Interviewer: The target is SecB, a preprotein translocase subunit from Bacteroides.

Target sequence: MAKTVPVNIKISLLNLTETLYRFNYDYDYSTIKPDDLKVDFIHSFKSDQEKGEFGVEVKARYKSAHDNCVLAELGVYTNFRIDPFSAFIKMETEKGFETNLPDALEHLCEINVGALRGIFFTKLKGTPLEKYLIPLIPMNAIISPANIKKEE

Starting minibinder, 68 residues: SSNEILTLKVTLYFKNGELVGAEPEAILYVKNKKGEYEPKNSLSKEVETKDYKEVEKAMKEVYSDFLR

Computed backbone of the complex, before any changes:
Amino acid sequence: MAKTVPVNIKISLLNLTETLYRFNYDYDYSTIKPDDLKVDFIHSFKSDQEKGEFGVEVKARYKSAHDNCVLAELGVYTNFRIDPFSAFIKMETEKGFETNLPDALEHLCEINVGALRGIFFTKLKGTPLEKYLIPLIPMNAIISPANIKKEE
Amino acid sequence: SSNEILTLKVTLYFKNGELVGAEPEAILYVKNKKGEYEPKNSLSKEVETKDYKEVEKAMKEVYSDFLR
Repeated sequence: MAKTVPVNIKISLLNLTETLYRFNYDYDYSTIKPDDLKVDFIHSFKSDQEKGEFGVEVKARYKSAHDNCVLAELGVYTNFRIDPFSAFIKMETEKGFETNLPDALEHLCEINVGALRGIFFTKLKGTPLEKYLIPLIPMNAIISPANIKKEE
Repeated sequence: SSNEILTLKVTLYFKNGELVGAEPEAILYVKNKKGEYEPKNSLSKEVETKDYKEVEKAMKEVYSDFLR
């Protein structure tokens, strides 16, 4: 604890990809009253030590609380180069990885969710869901285990 | 490279535009030799709350218990 030394890493955004988008145009949105919704957030991570790359995907789904019908969904993947990579990922295990820099991991997740929020906002303009923004989520809880398993 | 996918999910429930509950869930998928992912383990908990701090607490509990 007393021996924590700041490590300089370079983070570059390599790619931002919309992995899926679907809007349910056949749903009767008048039945969503008074704004009874469920919103799913699904986070996945991918690590490639040989390439020095780390990816974050978030999928978000709006669902009707009445019948659980998926009203809209969007997936966004952001891939980052982290140099030196070993300064970011301490170890990989069968059940995940451990980061030396949990604040950096949280930052990457916030970049990814921010992109999702912006893209979803644009997609939903002119639809019955336009008034709903992707809520802030407790991002610290996503990364708090410190051993978030990589995707793949 | 890993043959596993860890999914950390949280569902937020809204009524009248206000938070009324949440359900964090952790799911581990494992890739079989055919290249298909199958669910192996999961853990979830549903909480009724209007307080995002309680959502955070439930998420941390579920995710840490699952990864233990």

Where does the binder sit?

Designer: Its first strand pairs with the target strand from Leu37 to His43, and its helix rests against the target between Pro138 and Pro145. All structures and binding effects here are computed, not measured. Each round starts from the working design, the best so far, and only improvements carry forward.

Interviewer: Binder Lys9 lies against target Ile42 and forms a salt bridge with Asp40. Does p.Lys9Tyr cost us any binding?

Designer: Yes, predicted binding falls sharply, and no reliable pose emerges. Neutral tyrosine cannot keep the salt bridge, which probably outweighs any relief from the positive target residues Arg61 and Lys63 nearby.

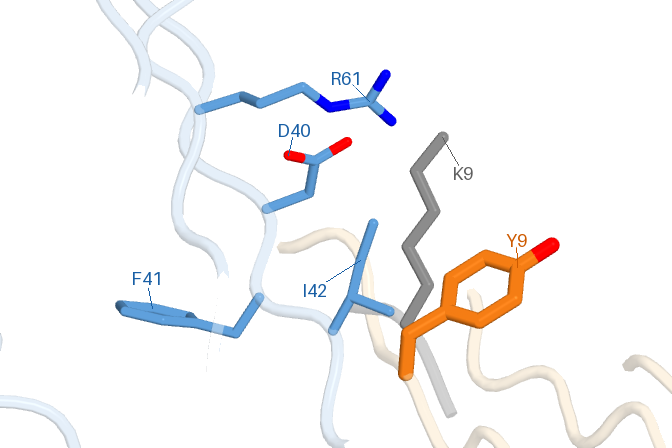
Binder p.Lys9Tyr near target Asp40, Ile42 and Arg61, with the old side chain gray, the new one orange and target residues blue. In every panel, a dashed line is a polar contact in that particular model; a bond that most other predictions lack is treated as absent in the text.

Interviewer: What's the binding outcome of p.Leu6Pro with p.Leu28Ile? Binder Leu6 grazes target His43 and Ser44; binder Leu28 has no steady contact.

Designer: A predicted reduction, with an uncertain pose. Proline lacks a backbone NH and may disrupt the first strand, though neither mutation is isolated.

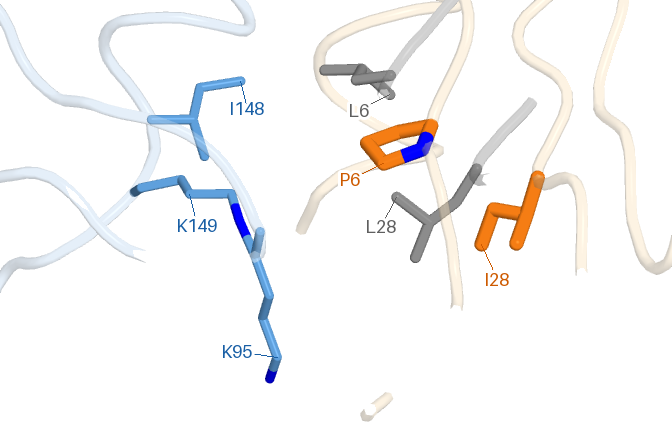
Binder p.Leu6Pro and p.Leu28Ile with target Lys95, Ile148 and Lys149.

Interviewer: In what direction, if any, would p.Ser2Thr with p.Tyr63His move binding? Binder Ser2 has no steady partner, while Tyr63, on the helix, meets target Ala141, Ile142 and Pro145.

Designer: Steeply downward in the prediction, with no dependable placement. Smaller, more polar histidine may cover that nonpolar patch poorly, but the threonine could also contribute.

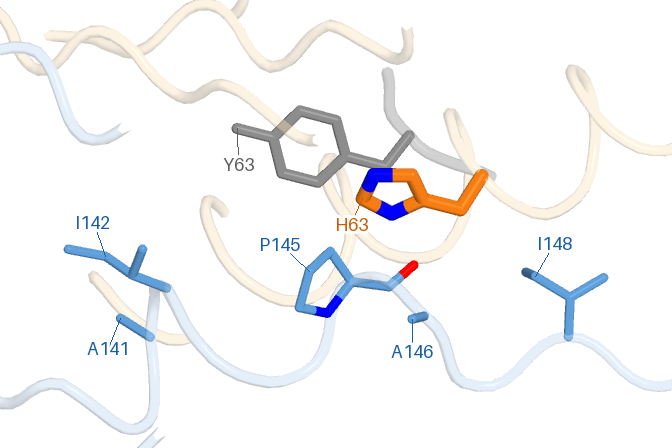
Binder p.Tyr63His with target Ala141, Ile142 and Pro145.

Interviewer: Do p.Leu6Asp, p.Thr11Tyr and p.Met59Tyr cost anything? Binder Leu6 makes only glancing contact, Thr11 hydrogen-bonds to target Asp40, and Met59 rests on target Pro138, Ala141 and Ile142.

Designer: Yes, much predicted binding is lost, and the pose is unresolved. Aspartate suits strands poorly, and either tyrosine could crowd the interface.

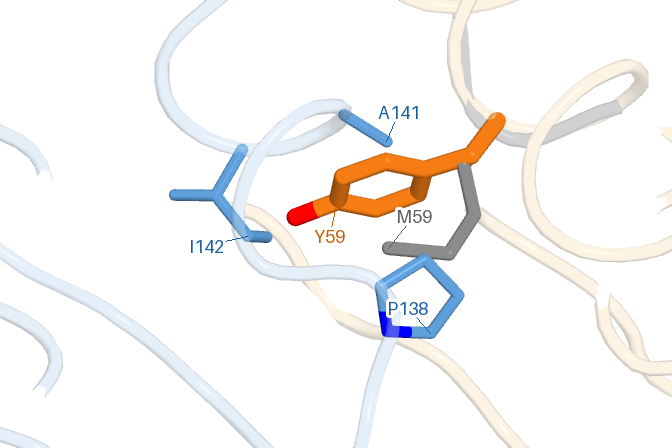
Binder p.Met59Tyr, overlaid on the earlier pose, with target Pro138, Ala141 and Ile142.

Interviewer: Binder Glu4, early in the first strand, touches the like-charged target Glu94. What comes of p.Glu4Ile?

Designer: A large predicted improvement, so it enters the working design. The pose shifts: Ile4 nestles against target Glu92, Gly96 and Phe97, binder residues 2 to 4 hydrogen-bond to target Glu92, and binder Leu6 pairs with target Phe45. Replacing charge repulsion with a nonpolar, strand-favoring residue probably lets the pairing extend.

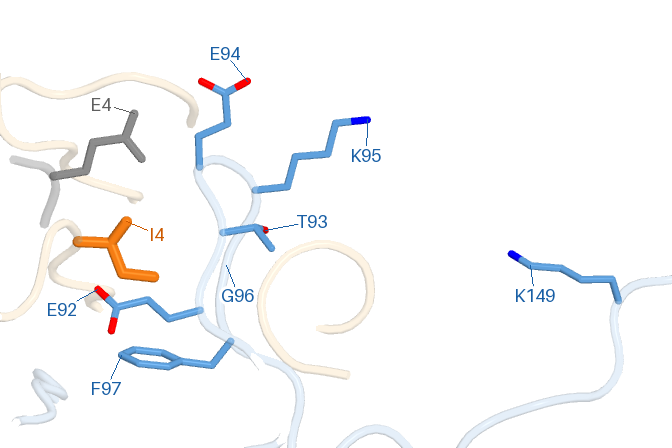
Binder p.Glu4Ile with target Glu92, Glu94, Gly96 and Phe97.

Interviewer: Binder Leu67, in the tail, now touches target Phe97, Leu105 and Ile142. Which way would p.Leu67Ile move binding?

Designer: Predicted binding stays put, so leucine remains. Isoleucine keeps only target Leu105. New backbone bonds to target Asp35 may offset that lost packing and the backbone bonds lost at target Glu92.

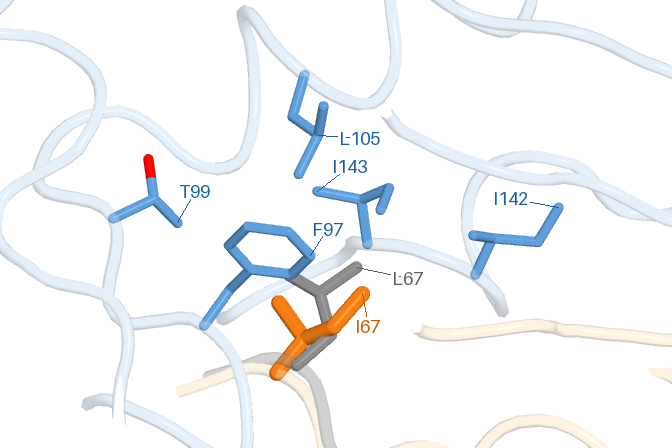
Binder p.Leu67Ile with target Phe97, Leu105 and Ile142.

Interviewer: Is there a cost to p.Lys15Arg, p.Leu28Glu and p.Glu56Ala? Binder Lys15 brushes target Asp35 and Asp36, Leu28 lies along target residues 94 to 96, and Glu56 hydrogen-bonds to target Asn140.

Designer: Yes, a heavy predicted loss. Arg15 gains a salt bridge to target Asp36, but bonds to target Asn140 and Glu92 disappear. Glu28 hardly makes contact, perhaps repelled by target Glu94.

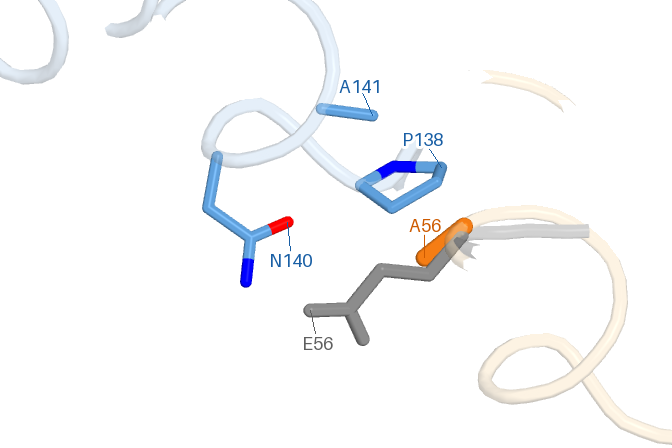
Binder p.Glu56Ala with target Pro138, Asn140 and Ala141.

Interviewer: What's the outcome of p.Leu8Ile, p.Val10Trp and p.Phe66Val? The original residues make backbone bonds with target His43, Phe41 and Phe97, respectively.

Designer: A large predicted reduction, without a trustworthy pose. Tryptophan may not fit where valine sat against target Phe41, although the three effects cannot be separated.

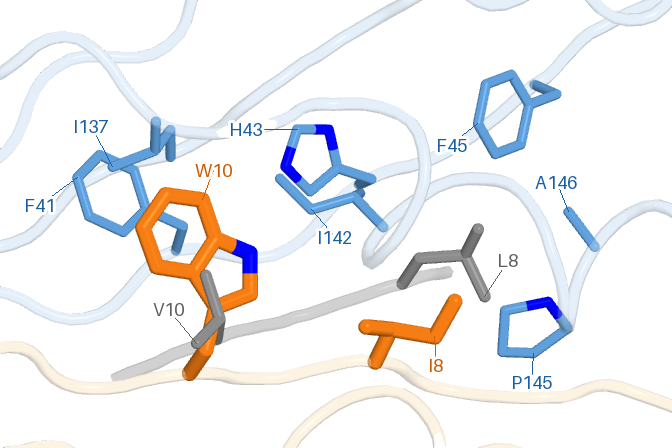
Binder p.Val10Trp and p.Leu8Ile with target Phe41, His43 and Phe45.

Interviewer: Where would p.Lys60Leu with p.Arg68Asn take binding? Binder Lys60 touches target Ala141, and the terminal Arg68 pairs its backbone with target Phe97 and Thr99.

Designer: Far downward, as modelled. Leu60 keeps its contact, but Asn68 bonds to target Lys95 instead, and the hydrogen bonds to target Glu92 vanish. Both binder ends seem less well anchored.

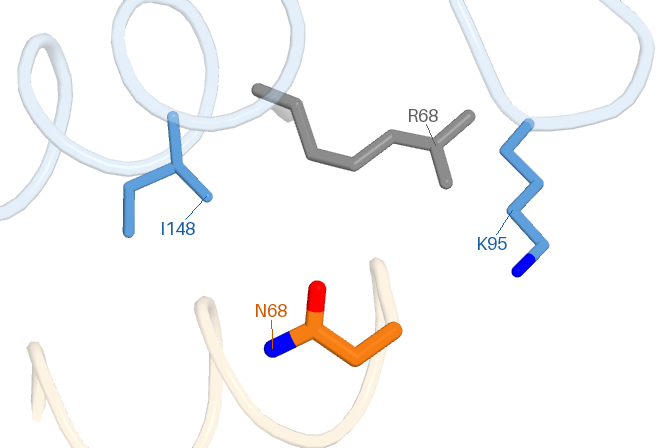
Binder p.Arg68Asn with target Lys95 and Ile148, the old binder overlaid on the new pose.

Interviewer: Do p.Tyr13Ile and p.Tyr52Trp cost us anything? Binder Tyr13 leans on target Lys38; Tyr52, on the helix, just reaches target Pro135, Leu136 and Pro138.

Designer: No, predicted binding improves, and both join the working design. Ile13 retains target Lys38, while Trp52 settles against target Pro138. The larger ring may cover proline better, and isoleucine favors strands, so either could help.

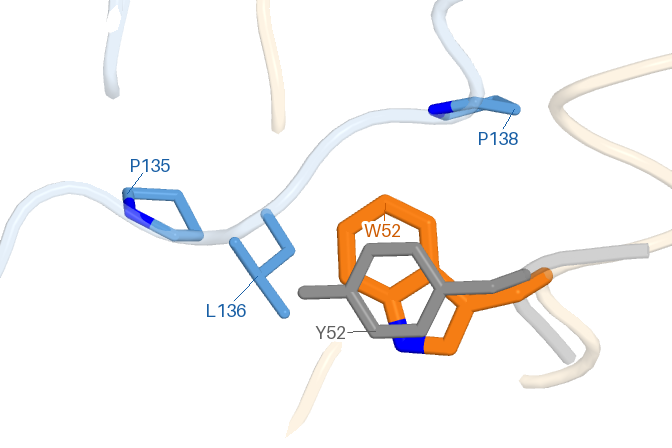
Binder p.Tyr52Trp with target Pro135, Leu136 and Pro138.

Interviewer: What results from p.Phe14Met with p.Asp65Glu? Binder Phe14 sits against target Val39 and Pro135, and Asp65 skims target Lys95.

Designer: A reduction in computed binding. Met14 keeps the backbone bond to target Leu37 but loses the ring's packing, a plausible cause. Glu65 has no lasting contact.

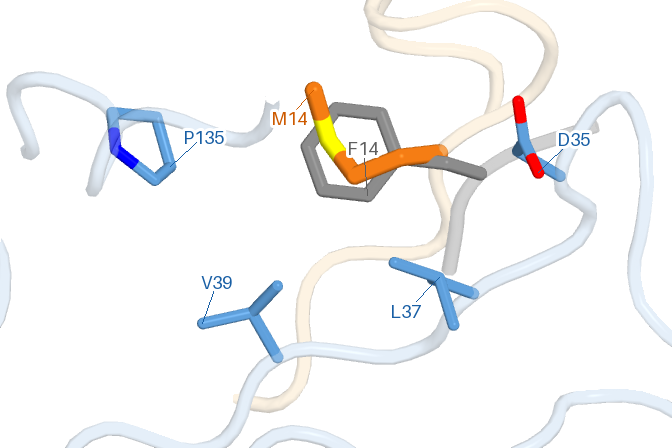
Binder p.Phe14Met with target Leu37, Val39 and Pro135.

Interviewer: In what direction would p.Lys15Leu, p.Tyr63Arg and p.Leu67Ile move binding? Binder Lys15 grazes target Asp36; binder Tyr63 and Leu67 share target Ile142, with Leu67 also reaching target Phe97 and Leu105.

Designer: Neither way in the prediction, so none is kept. Leu15 meets target Asp36, Arg63 target Pro145, and Ile67 just target Leu105. Gained and lost contacts apparently balance.

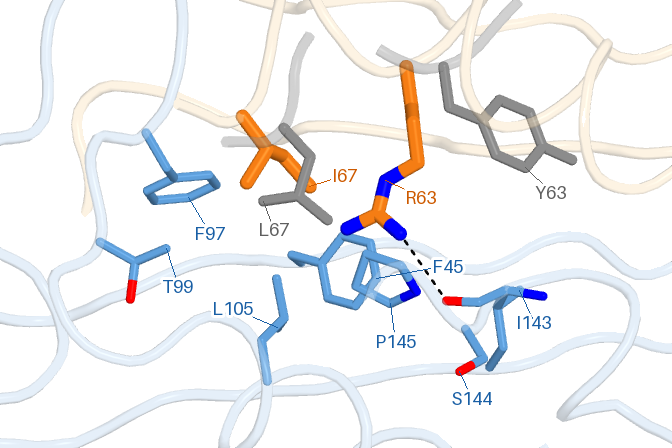
Binder p.Leu67Ile and p.Tyr63Arg with target Phe97, Leu105 and Pro145.

Interviewer: Do p.Glu56Gly and p.Met59Asp carry a cost? Both original residues touch target Pro138; Glu56 also bonds to target Asn140, and Met59 meets target Ala141.

Designer: Yes, predicted binding drops steeply, leaving no credible pose. Glycine may loosen the helix, while aspartate would put charge against a nonpolar surface.

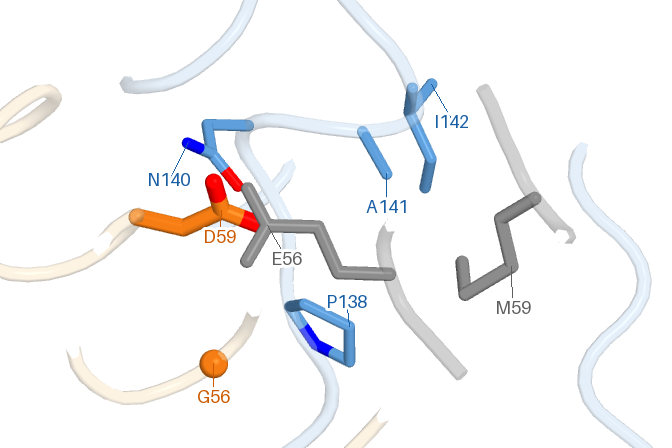
Binder p.Met59Asp and p.Glu56Gly, overlaid on the earlier pose, with target Pro138, Asn140 and Ala141.

Interviewer: Binder Leu12 pairs with target Val39 and presses against target Phe41. What's the outcome of p.Leu12Arg?

Designer: A large predicted reduction, and the binder cannot be placed reliably. Burying a charge on this hydrophobic face of the strand is the likely problem.

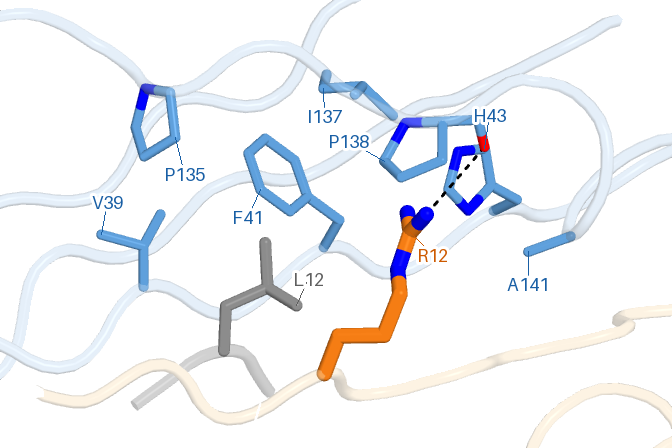
Binder p.Leu12Arg with target Val39, Phe41 and Pro135.

Interviewer: Which way does binding go with p.Phe14Asn and p.Arg68Ile? Binder Phe14 covers target Val39 and Pro135, and Arg68 pairs with target Phe97 and Thr99.

Designer: Downward, by prediction. Ile68 preserves arginine's contacts, whereas Asn14 keeps only its backbone bond. That again suggests the ring matters, without isolating it.

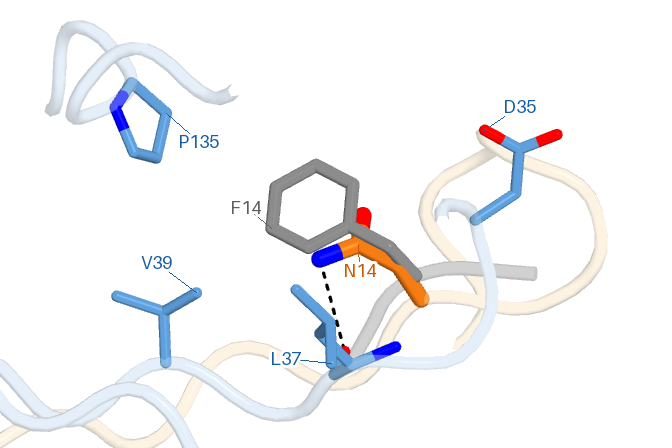
Binder p.Phe14Asn with target Leu37, Val39 and Pro135.

Interviewer: Do we lose anything with p.Asn3Pro, p.Asn16Asp and p.Lys60Arg? The binder's loop residues Asn3 and Asn16 bond to target Glu92 and to target Pro34 and Asp36, respectively; Lys60 touches target Ala141.

Designer: No, predicted binding rises, and the working design takes all three. Pro3 and Ile4 meet target Met91, Asp16 pairs with target Asp35 despite the like-charged Asp36 beside it, and Arg60 retains target Ala141. The added nonpolar packing may help, but no single mutation can be credited.

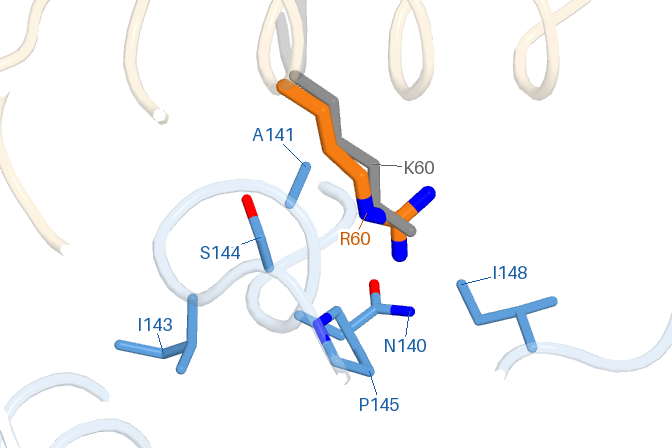
Binder p.Lys60Arg with target Asn140, Ala141 and Ser144.

Interviewer: What comes of p.Lys9Tyr, p.Lys15Ala and p.Tyr63Asn? Binder Lys9 contacts target Asp40 and Ile42, Lys15 brushes target Asp35 and Asp36, and Tyr63 meets target Ile142.

Designer: A large predicted reduction, with no settled pose. Tyr9 was damaging alone and may be enough here, though Asn63 could also sacrifice packing.

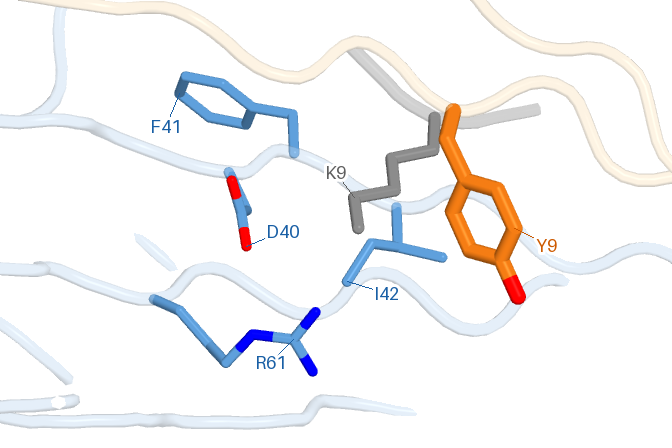
Binder p.Lys9Tyr, overlaid on the earlier pose, with target Asp40, Ile42 and Arg61.

Interviewer: In what direction would p.Asp16Glu with p.Phe66His move binding? Binder Asp16 makes backbone bonds to target Asp35 and Asp36, and Phe66 to target Phe97.

Designer: Downward, as computed. Those bonds persist, His66 adds one to target Lys95, and binder Arg68 gains a salt bridge with target Glu98. However, the binder's N-terminus loses target Met91 and its bond to target Ser47. The local contacts don't explain the decline.

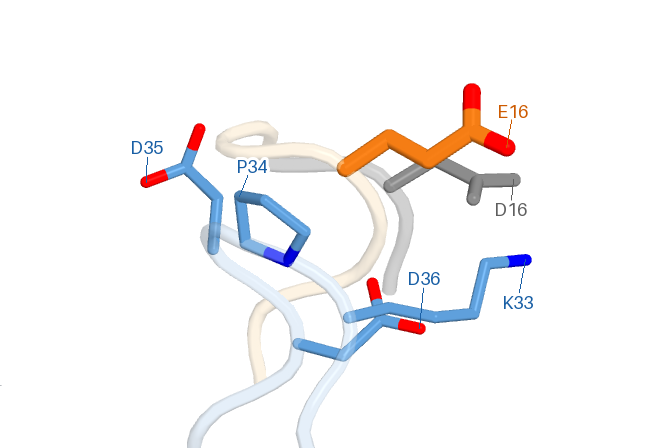
Binder p.Asp16Glu with target Pro34, Asp35 and Asp36.

Interviewer: Binder Ser2 touches target Lys46 and hydrogen-bonds to the backbone of target Ser47. Does p.Ser2Asn cost anything?

Designer: Yes, a great deal of predicted binding. Asn2 finds no steady partner, and binder Pro3 and Leu28 lose packing too. Serine's short hydroxyl side chain probably fits where the longer amide cannot.

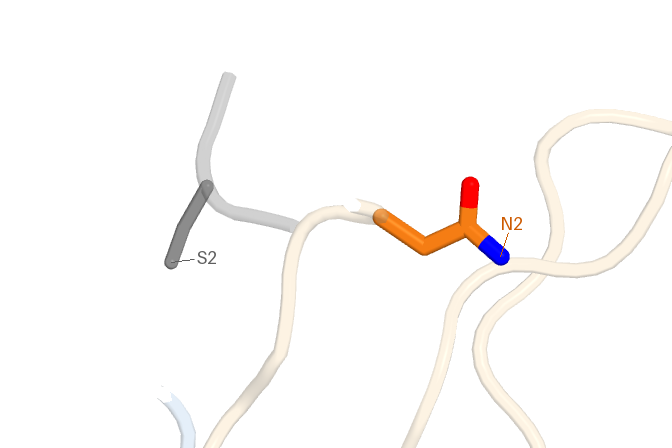
Binder p.Ser2Asn, the old binder overlaid on the new pose, with no target residue close enough to draw.

Interviewer: Which design is best overall?

Designer: The one carrying p.Asn3Pro, p.Glu4Ile, p.Tyr13Ile, p.Asn16Asp, p.Tyr52Trp and p.Lys60Arg. It is predicted to bind far better than the start, with a confidently modelled interface.

Final sequence: SSPIILTLKVTLIFKDGELVGAEPEAILYVKNKKGEYEPKNSLSKEVETKDWKEVEKAMREVYSDFLR

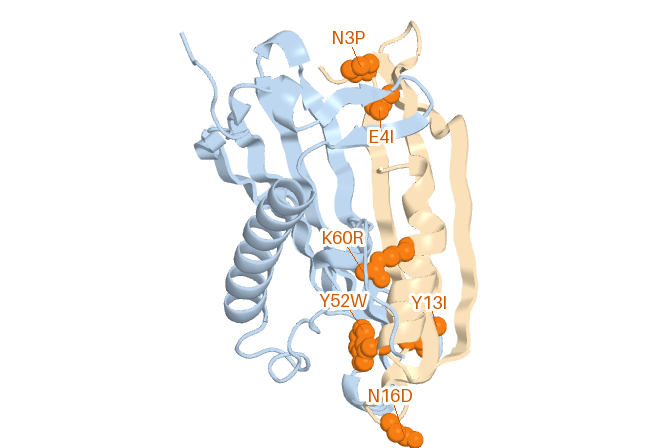
The final complex, target pale blue and binder pale orange, with side chains that differ from the start as orange spheres.

Interviewer: What does this target want from a binder?

Designer: The predictions favor a long strand paired with target Leu37 through Phe45, carrying nonpolar Leu6, Leu8, Val10 and Leu12 and aromatic Phe14. On its other face, Lys9 and Thr11 suit target Asp40. At the binder's N-terminus, they favor small Ser2 beside target Ser47 and hydrophobic Ile4 against target Met91 and Phe97.

On the helix, they favor Trp52, Met59 and Tyr63 covering target Pro138, Ala141 and Ile142, with binder Glu56 bonding to target Asn140, though that evidence comes from combined mutations. The tail pairs its backbone with target Phe97 and Thr99 and accepts leucine or isoleucine at binder position 67.

In the binder, the predictions argue most directly against glutamate at 4, tyrosine at 9, arginine at 12 and asparagine at 2. Less directly, they discourage removing the ring at 14, adding bulk at 10, or placing proline within the strand or glycine within the helix.